# Substitutions in a nanobody designed against a glutaredoxin

The target was glutaredoxin from Theileria orientalis.

Target sequence: MSKLEDLGFKSKNITRRTFSTEGDLEKEIEEKLKKTIESEKILIFIKGTPEDPQCKYSAKMIEILNNYKLNDYAYINVFSHELLRKCVKNVSNWPTFPQLYIKGKLIGGCDVVDELHSSGELEKLF

Starting nanobody, numbered sequentially along the chain: QVQLVESGGGSVQPGESLRLSCQASGRNGHILTMAWYRQAPGKQRELVARIEFGGTGHYGDSAWGRFTISRDNTRNTVYLQMTSLNVEDTAVYYCNGAGPKDYDFLLEKFYWGRGTQVTVSS

This is the structural model for those sequences.
């Protein structure tokens, strides 16, 4: 939330839309999430940001990714909107954060990704 | 797509100075925050300095008092002025950029350059 003041435009996109119910907003968020998962080569859902992770598992995921020469990746801070944690869990059918997607496929959370990293298998998925 | 290209690395002796530059180019995301990270052999990548679009800088412990970050928004370029270099500053220095994609309220992009080597040795 503090970074939204510096960027100045995320919350305004949300407020420009008229919704009849909270369920309608959830459906719109989930549809956007599905499109984003399909369009981004590498996407993580984390608590916080890569610069300031707000849980130890999100921090570990970022440290693992830093071992690879990635030109970029996308992230969504699941604390940036109150419905995001619910909506991401609904879309992914995965109960915890962080979550790593590569090429539209859910790879897993911190423990799964750590195992793949340690075995040398994660590099093959990028 | 956005590309970050670092320059200005090299080999120097203890006590000397270097100035690193990083220019963002290509079809734009909105890069609002730019930063320098470094990674020494066998160590984790660490923040050296970060600068906001408006010019406010933030420094990691390793840079305090010796390094200055600045940016030129008209050239989409960030600089790191490093002074009083010592052997512990030997690392690959990475340019980083961050910002929203397409004004999407949910989606952030985090971009890395390829890195530039800084070596301090006598």
């Amino acid at each position: 939330m503090s970074k939204l003041e510096d960027l100045g435009f995320k919350s305004k996109n949300i407020t420009r839309r008229t919704f009849s119910t909270e369920g309608d907003l959830e459906k719109e968020i989930e549809e956007k999430l599905k499109k984003t998962i399909e369009s981004e080569k590498i996407l993580i859902f984390i608590k916080g940001t890569p610069e300031d992770p707000q849980c130890k598992y999100s921090a570990k995921m970022i440290e693992i990714l830093n071992n690879y020469k990635l030109n970029d990746y996308a992230y969504i801070n699941v604390f940036s909107h109150e419905l995001l944690r619910k909506c991401v869990k609904n879309v992914s059918n995965w109960p915890t954060f962080p979550q790593l997607y590569i090429k539209g496929k859910l790879i897993g959370g911190c423990d799964v990704v750590d195992e793949l990293h340690s075995s040398g298998e994660l590099e093959k998925l990028f | 797509q956005v590309q970050l290209v670092e320059s200005g690395g090299g080999s120097v002796q203890p006590g000397e100075s270097l100035r690193l530059s990083c220019q963002a180019s290509g079809r734009n995301g909105h890069i609002l925050t730019m930063a320098w990270y470094r990674q020494a052999p066998g160590k984790q990548r660490e923040l050296v300095a970060r600068i906001e679009f408006g010019g406010t800088g933030h420094y990691g412990d390793s840079a305090w008092g010796r390094f200055t970050i600045s940016r030129d928004n008209t050239r989409n370029t960030v600089y790191l002025q490093m002074t009083s270099l010592n052997v512990e500053d030997t690392a690959v220095y990475y340019c980083n950029g961050a910002g929203p994609k397409d004004y999407d309220f949910l989606l952030e992009k985090f971009y890395w350059g390829r890195g530039t080597q800084v070596t301090v040795s006598s």

All structures and binding outcomes here were computed, and none was tested by experiment.

Trial 1. We began in the binder's CDR3, with D to G at position 104 and F to L at position 105. D104 had formed a salt bridge with the target's K32, while F105 had no steady contact. The pair improved predicted binding and became the running best. G104 only grazed the target's D6 to G8, L105 packed against K32, and framework R45 reached the target's N66. The new packing may have outweighed the lost salt bridge, though neither substitution was tried alone.

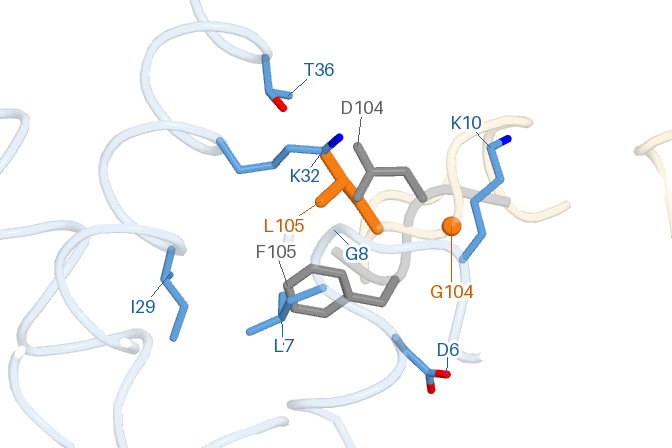
D104G and F105L near the target's L7 and K32, with old side chains in gray, new ones in orange and target residues in blue. Dashes in these pictures mark polar contacts in a single prediction; some don't hold up in repeat predictions, and the text doesn't count them.

Trial 2. Next came L to F at position 107 and E to D at position 108, both in CDR3. L107 had packed against the target's T36, E40, A74 and I76, and E108 had lain against its Y75, hydrogen-bonded backbone to backbone. Bearing these substitutions, the binder was predicted to bind far less strongly. No reliable pose emerged. Perhaps the ring was too bulky for leucine's niche, or aspartate suited the backbone pairing poorly.

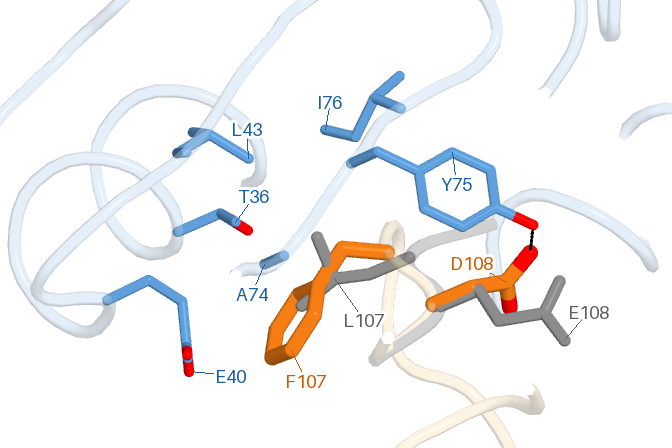
L107F and E108D with the target's T36, E40, A74, Y75 and I76.

Trial 3. This trial changed K to R at position 109, where the CDR3 lysine had formed salt bridges with the target's E40 and D72 and packed on A74. The variant, set against the running best, was a far weaker binder in the prediction. It had no dependable pose. Arginine kept the positive charge, so its larger, flatter tip may have been the difficulty.

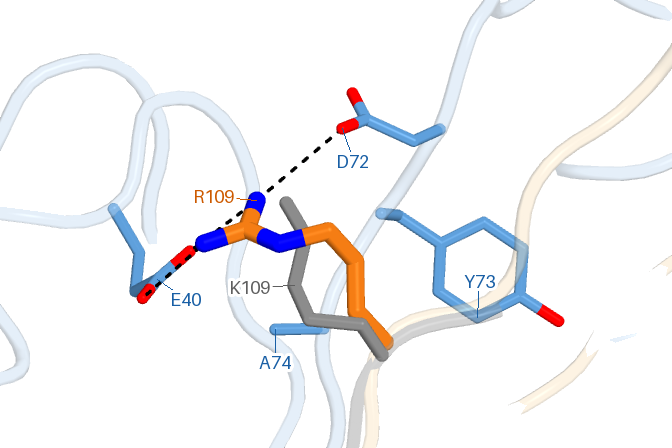
K109R beside the target's E40, D72 and A74.

Trial 4. Here CDR3 received D to N at position 102 and L to N at position 105. D102 had no steady contact, and L105 had rested on the target's K32. With both asparagines in place, predicted binding fell sharply. The complex could not be modelled with confidence. A polar amide probably suited the hydrocarbon stem of K32 poorly, although losing the charge at 102 could also have mattered.

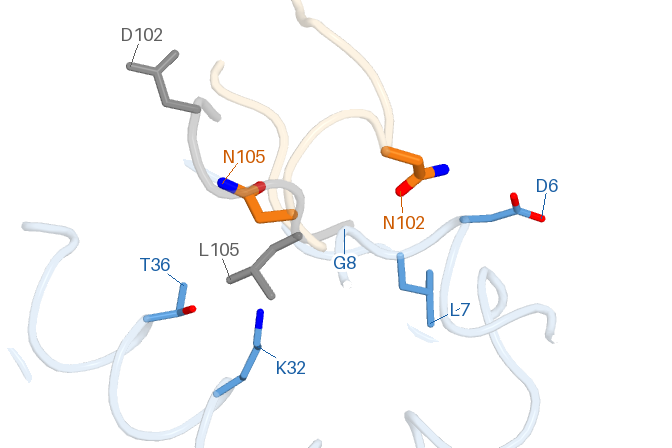
D102N and L105N near the target's L7, K32 and T36.

Trial 5. We then come to Y to H at position 111, a CDR3 residue that had packed on the target's D72. The substitution greatly weakened predicted binding. No trustworthy pose remained, and the lone packing contact hardly explained so large a loss.

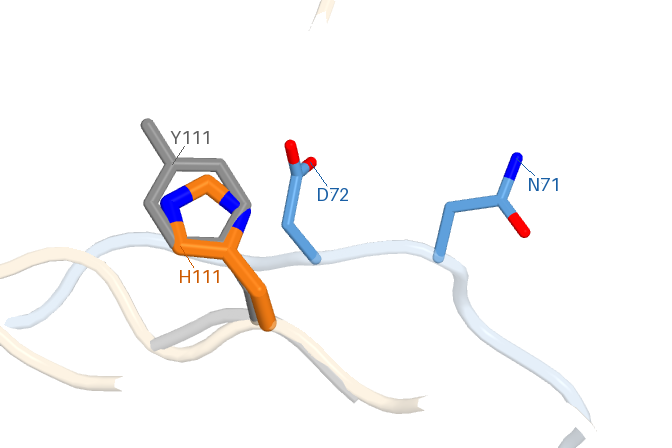
Y111H beside the target's N71 and D72.

Trial 6. This trial combined L to F at position 106 with F to N at position 110, both in CDR3. L106 had touched the target's L7 and S80, while F110 had packed on its P50, E51 and Y73 and bonded to the Y73 backbone. Bearing the pair, the binder was expected to bind less strongly. F106 lay against S80, H81 and L84. N110 kept the backbone bond and touched Y73 and Y75, but left P50 and E51. Lost nonpolar cover over P50 was one plausible cause, and extra bulk at 106 another.

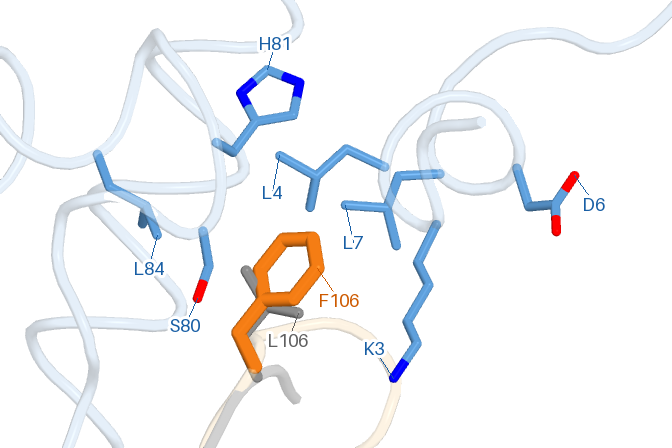
L106F among the target's L7, S80, H81 and L84.

Trial 7. The substitutions were R to W at position 50, in CDR2, and L to H at position 107. R50 had only brushed the target's E51, whereas L107 had sat among its T36, E40, A74 and I76. This variant was a much weaker predicted binder than the running best. Its pose was uncertain. A polar ring plausibly fitted the largely nonpolar niche badly, but the tryptophan could have shared the blame.

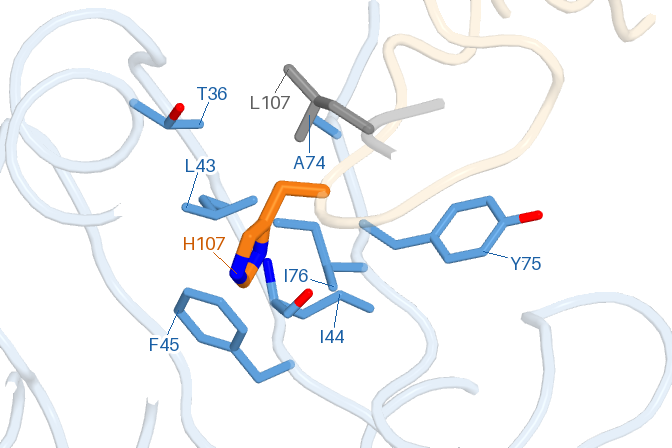
L107H overlaid on the running best's pose, near the target's T36, A74 and I76.

Trial 8. Here the substitution was L to A at position 106, where leucine had packed on the target's L7 and S80. With alanine in place, predicted binding rose, and this became the running best. A106 made only glancing contact with the target's Y75 to N77 and S80, and the binder's L107 lost its packing on E40 and A74. The contacts did not explain the gain, though a smaller side chain may have eased crowding in the loop.

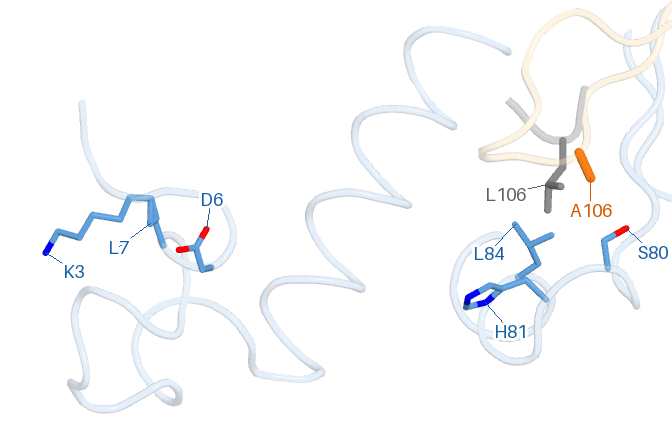
L106A near the target's L7, S80 and L84.

Trial 9. This trial paired M to R at position 34, in CDR1, with K to R at position 109. M34 had no steady contact, and K109 had bridged the target's E40 and D72 while touching A74. Together they greatly weakened predicted binding. R34 found no partner, and R109 kept the salt bridges but left A74. The binder's E108 gained a hydrogen bond to the target's Y75, and framework Q44 lost one to E63. Arginine at 109 had already fared badly alone, but a charge at the usually buried position 34 may have added to the damage.

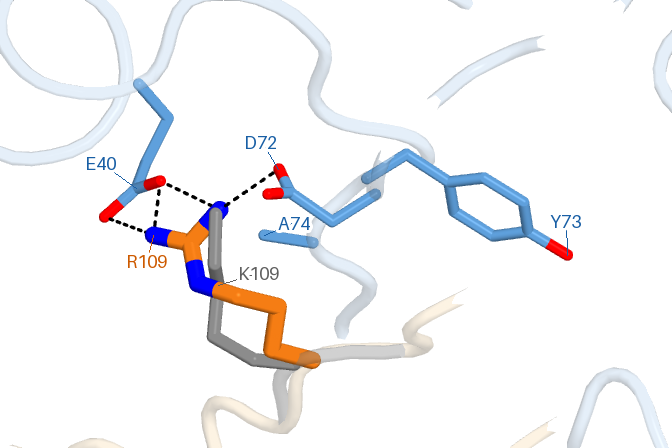
K109R with the target's E40, D72 and A74.

Trial 10. Next was E to M at position 108, where glutamate had packed on the target's Y75 and paired with its backbone. Bearing methionine, the binder was predicted to bind much less strongly. M108 kept those interactions, and only the binder's Q44 lost its packing on the target's E63. The contacts left the size of the drop unexplained.

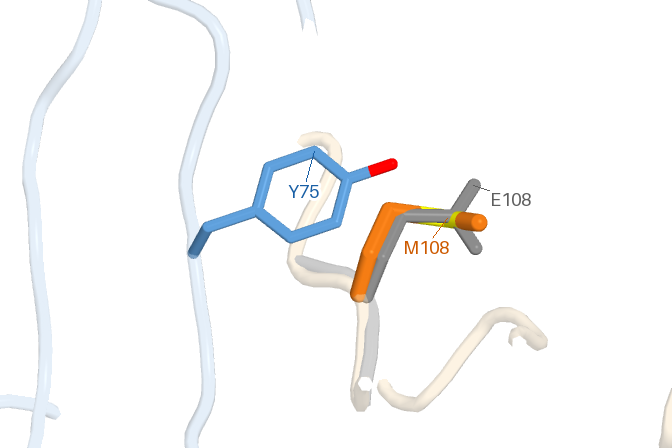
E108M beside the target's Y75.

Trial 11. This trial took L to N at position 107 and E to D at position 108. L107 had been touching the target's T36 and I76, and E108 its Y75. Set against the running best, the variant was a far weaker binder in the model. No convincing pose was found. Both side chains were now short, polar and of a kind that disfavors strands, which may have undone the pairing with the target.

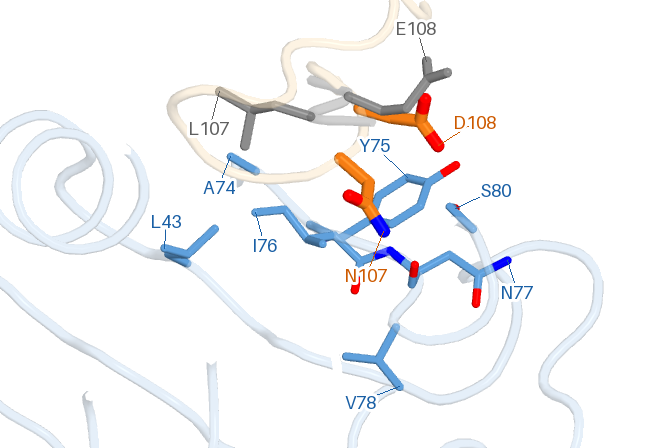
L107N and E108D overlaid on the running best's pose, along the target's A74, Y75 and I76.

Trial 12. Here E to D at position 108 came with Y to W at position 111. The old residues had rested on the target's Y75 and D72, respectively. With the pair in place, predicted binding fell steeply. The binder could not be placed reliably. Every variant carrying D108 had fared this way, which cast suspicion on it, but it was never tested alone.

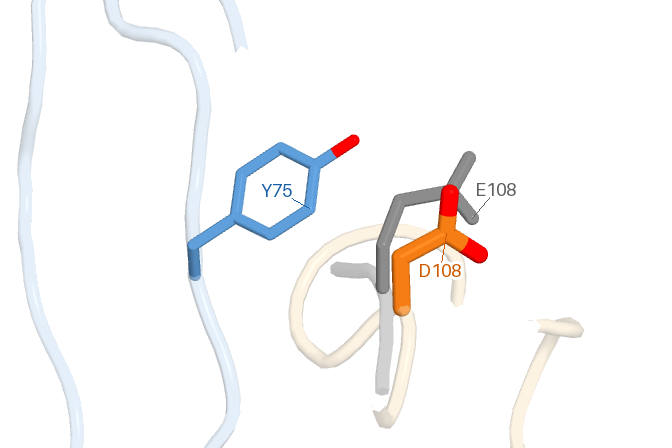
E108D overlaid on the running best's pose, beside the target's Y75.

Trial 13. We turn to L to V at position 105 and F to I at position 110. L105 had packed on the target's K32 and L33, and F110 on its P50, E51, Y73 and Y75. The pair improved predicted binding and became the running best. V105 additionally reached I76, while I110 left E51 but kept the rest, including the backbone bond to Y73. The binder's L107 regained E40 and A74, and its Q44 left E63. Valine and isoleucine branch close to the backbone and favor extended conformations, so either may have helped CDR3 lie along the target's strand.

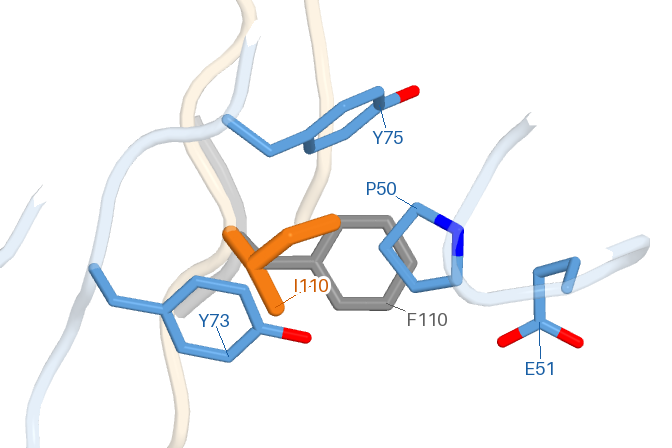
F110I against the target's P50, E51, Y73 and Y75.

Trial 14. The substitutions were G to L at position 104 and V to M at position 105. G104 had skimmed the target's F9 and K32, and V105 had packed on its K32, L33 and I76. Bearing both, the binder was predicted to bind with about the same strength, and the running best was kept. L104 packed on the target's E28 and I29, but M105 lost I76, and L107 slipped off E40 and A74. Gains on the helix may have offset these losses.

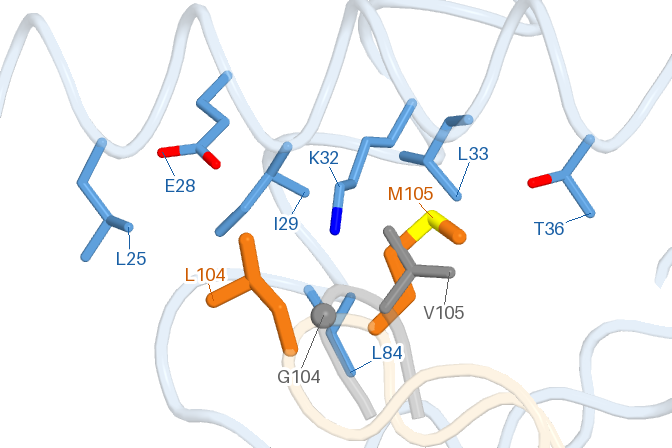
G104L and V105M near the target's E28, I29, K32 and L33.

Trial 15. This trial made R to S at position 50 and A to E at position 106. R50 by now formed a salt bridge with the target's E51, and A106 lightly touched its Y75 to N77, S80 and L84. The variant was a far weaker predicted binder than the running best. S50 had no steady contact, E106 packed on S80, and the binder's E108 gained a hydrogen bond to Y75. The lost salt bridge, a charge near nonpolar L84, or both could have been responsible.

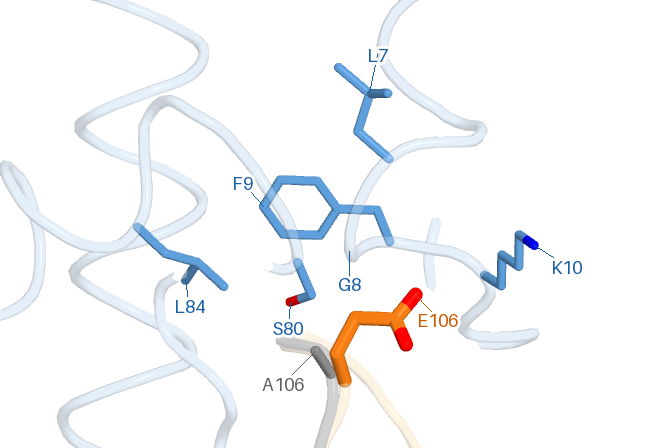
A106E near the target's L7, S80 and L84.

The best design overall came from trial 13 and carried G104, V105, A106 and I110. Its modelled interface was confident, and its predicted binding far exceeded that of the start.

Final sequence: QVQLVESGGGSVQPGESLRLSCQASGRNGHILTMAWYRQAPGKQRELVARIEFGGTGHYGDSAWGRFTISRDNTRNTVYLQMTSLNVEDTAVYYCNGAGPKDYGVALEKIYWGRGTQVTVSS

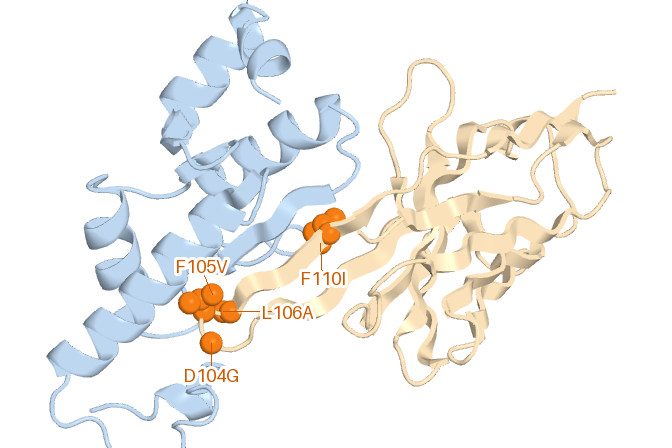
The final complex, with the target in pale blue, the binder in pale orange and the side chains that differed from the start as orange spheres.

So what did this target want? The predictions favored a CDR3 laid along its strand, with binder residues 108, 110 and 112 bonded to the backbones of the target's Y75, Y73 and N71. They favored nonpolar side chains of moderate size: valine at 105 against the target's K32, L33 and I76, leucine at 107 among T36, E40, A74 and I76, and isoleucine at 110 over P50, Y73 and Y75. Alanine was preferred at 106, while 104 appeared more tolerant.

Complementary charges surrounded this core. The binder's K109 met the target's E40 and D72, K101 met E40, D102 met K32, and R50 met E51. From the framework, Y37 hydrogen-bonded to the target's E51, and Q39 and Y94 to its K69.

The clearest things to avoid, each tested alone, were methionine for E108, arginine for K109 and histidine for Y111. On the less certain evidence of paired substitutions, the predictions also disfavored asparagine at 105, 107 or 110, rings at 107, bulk or charge at 106, aspartate at 108, and giving up R50.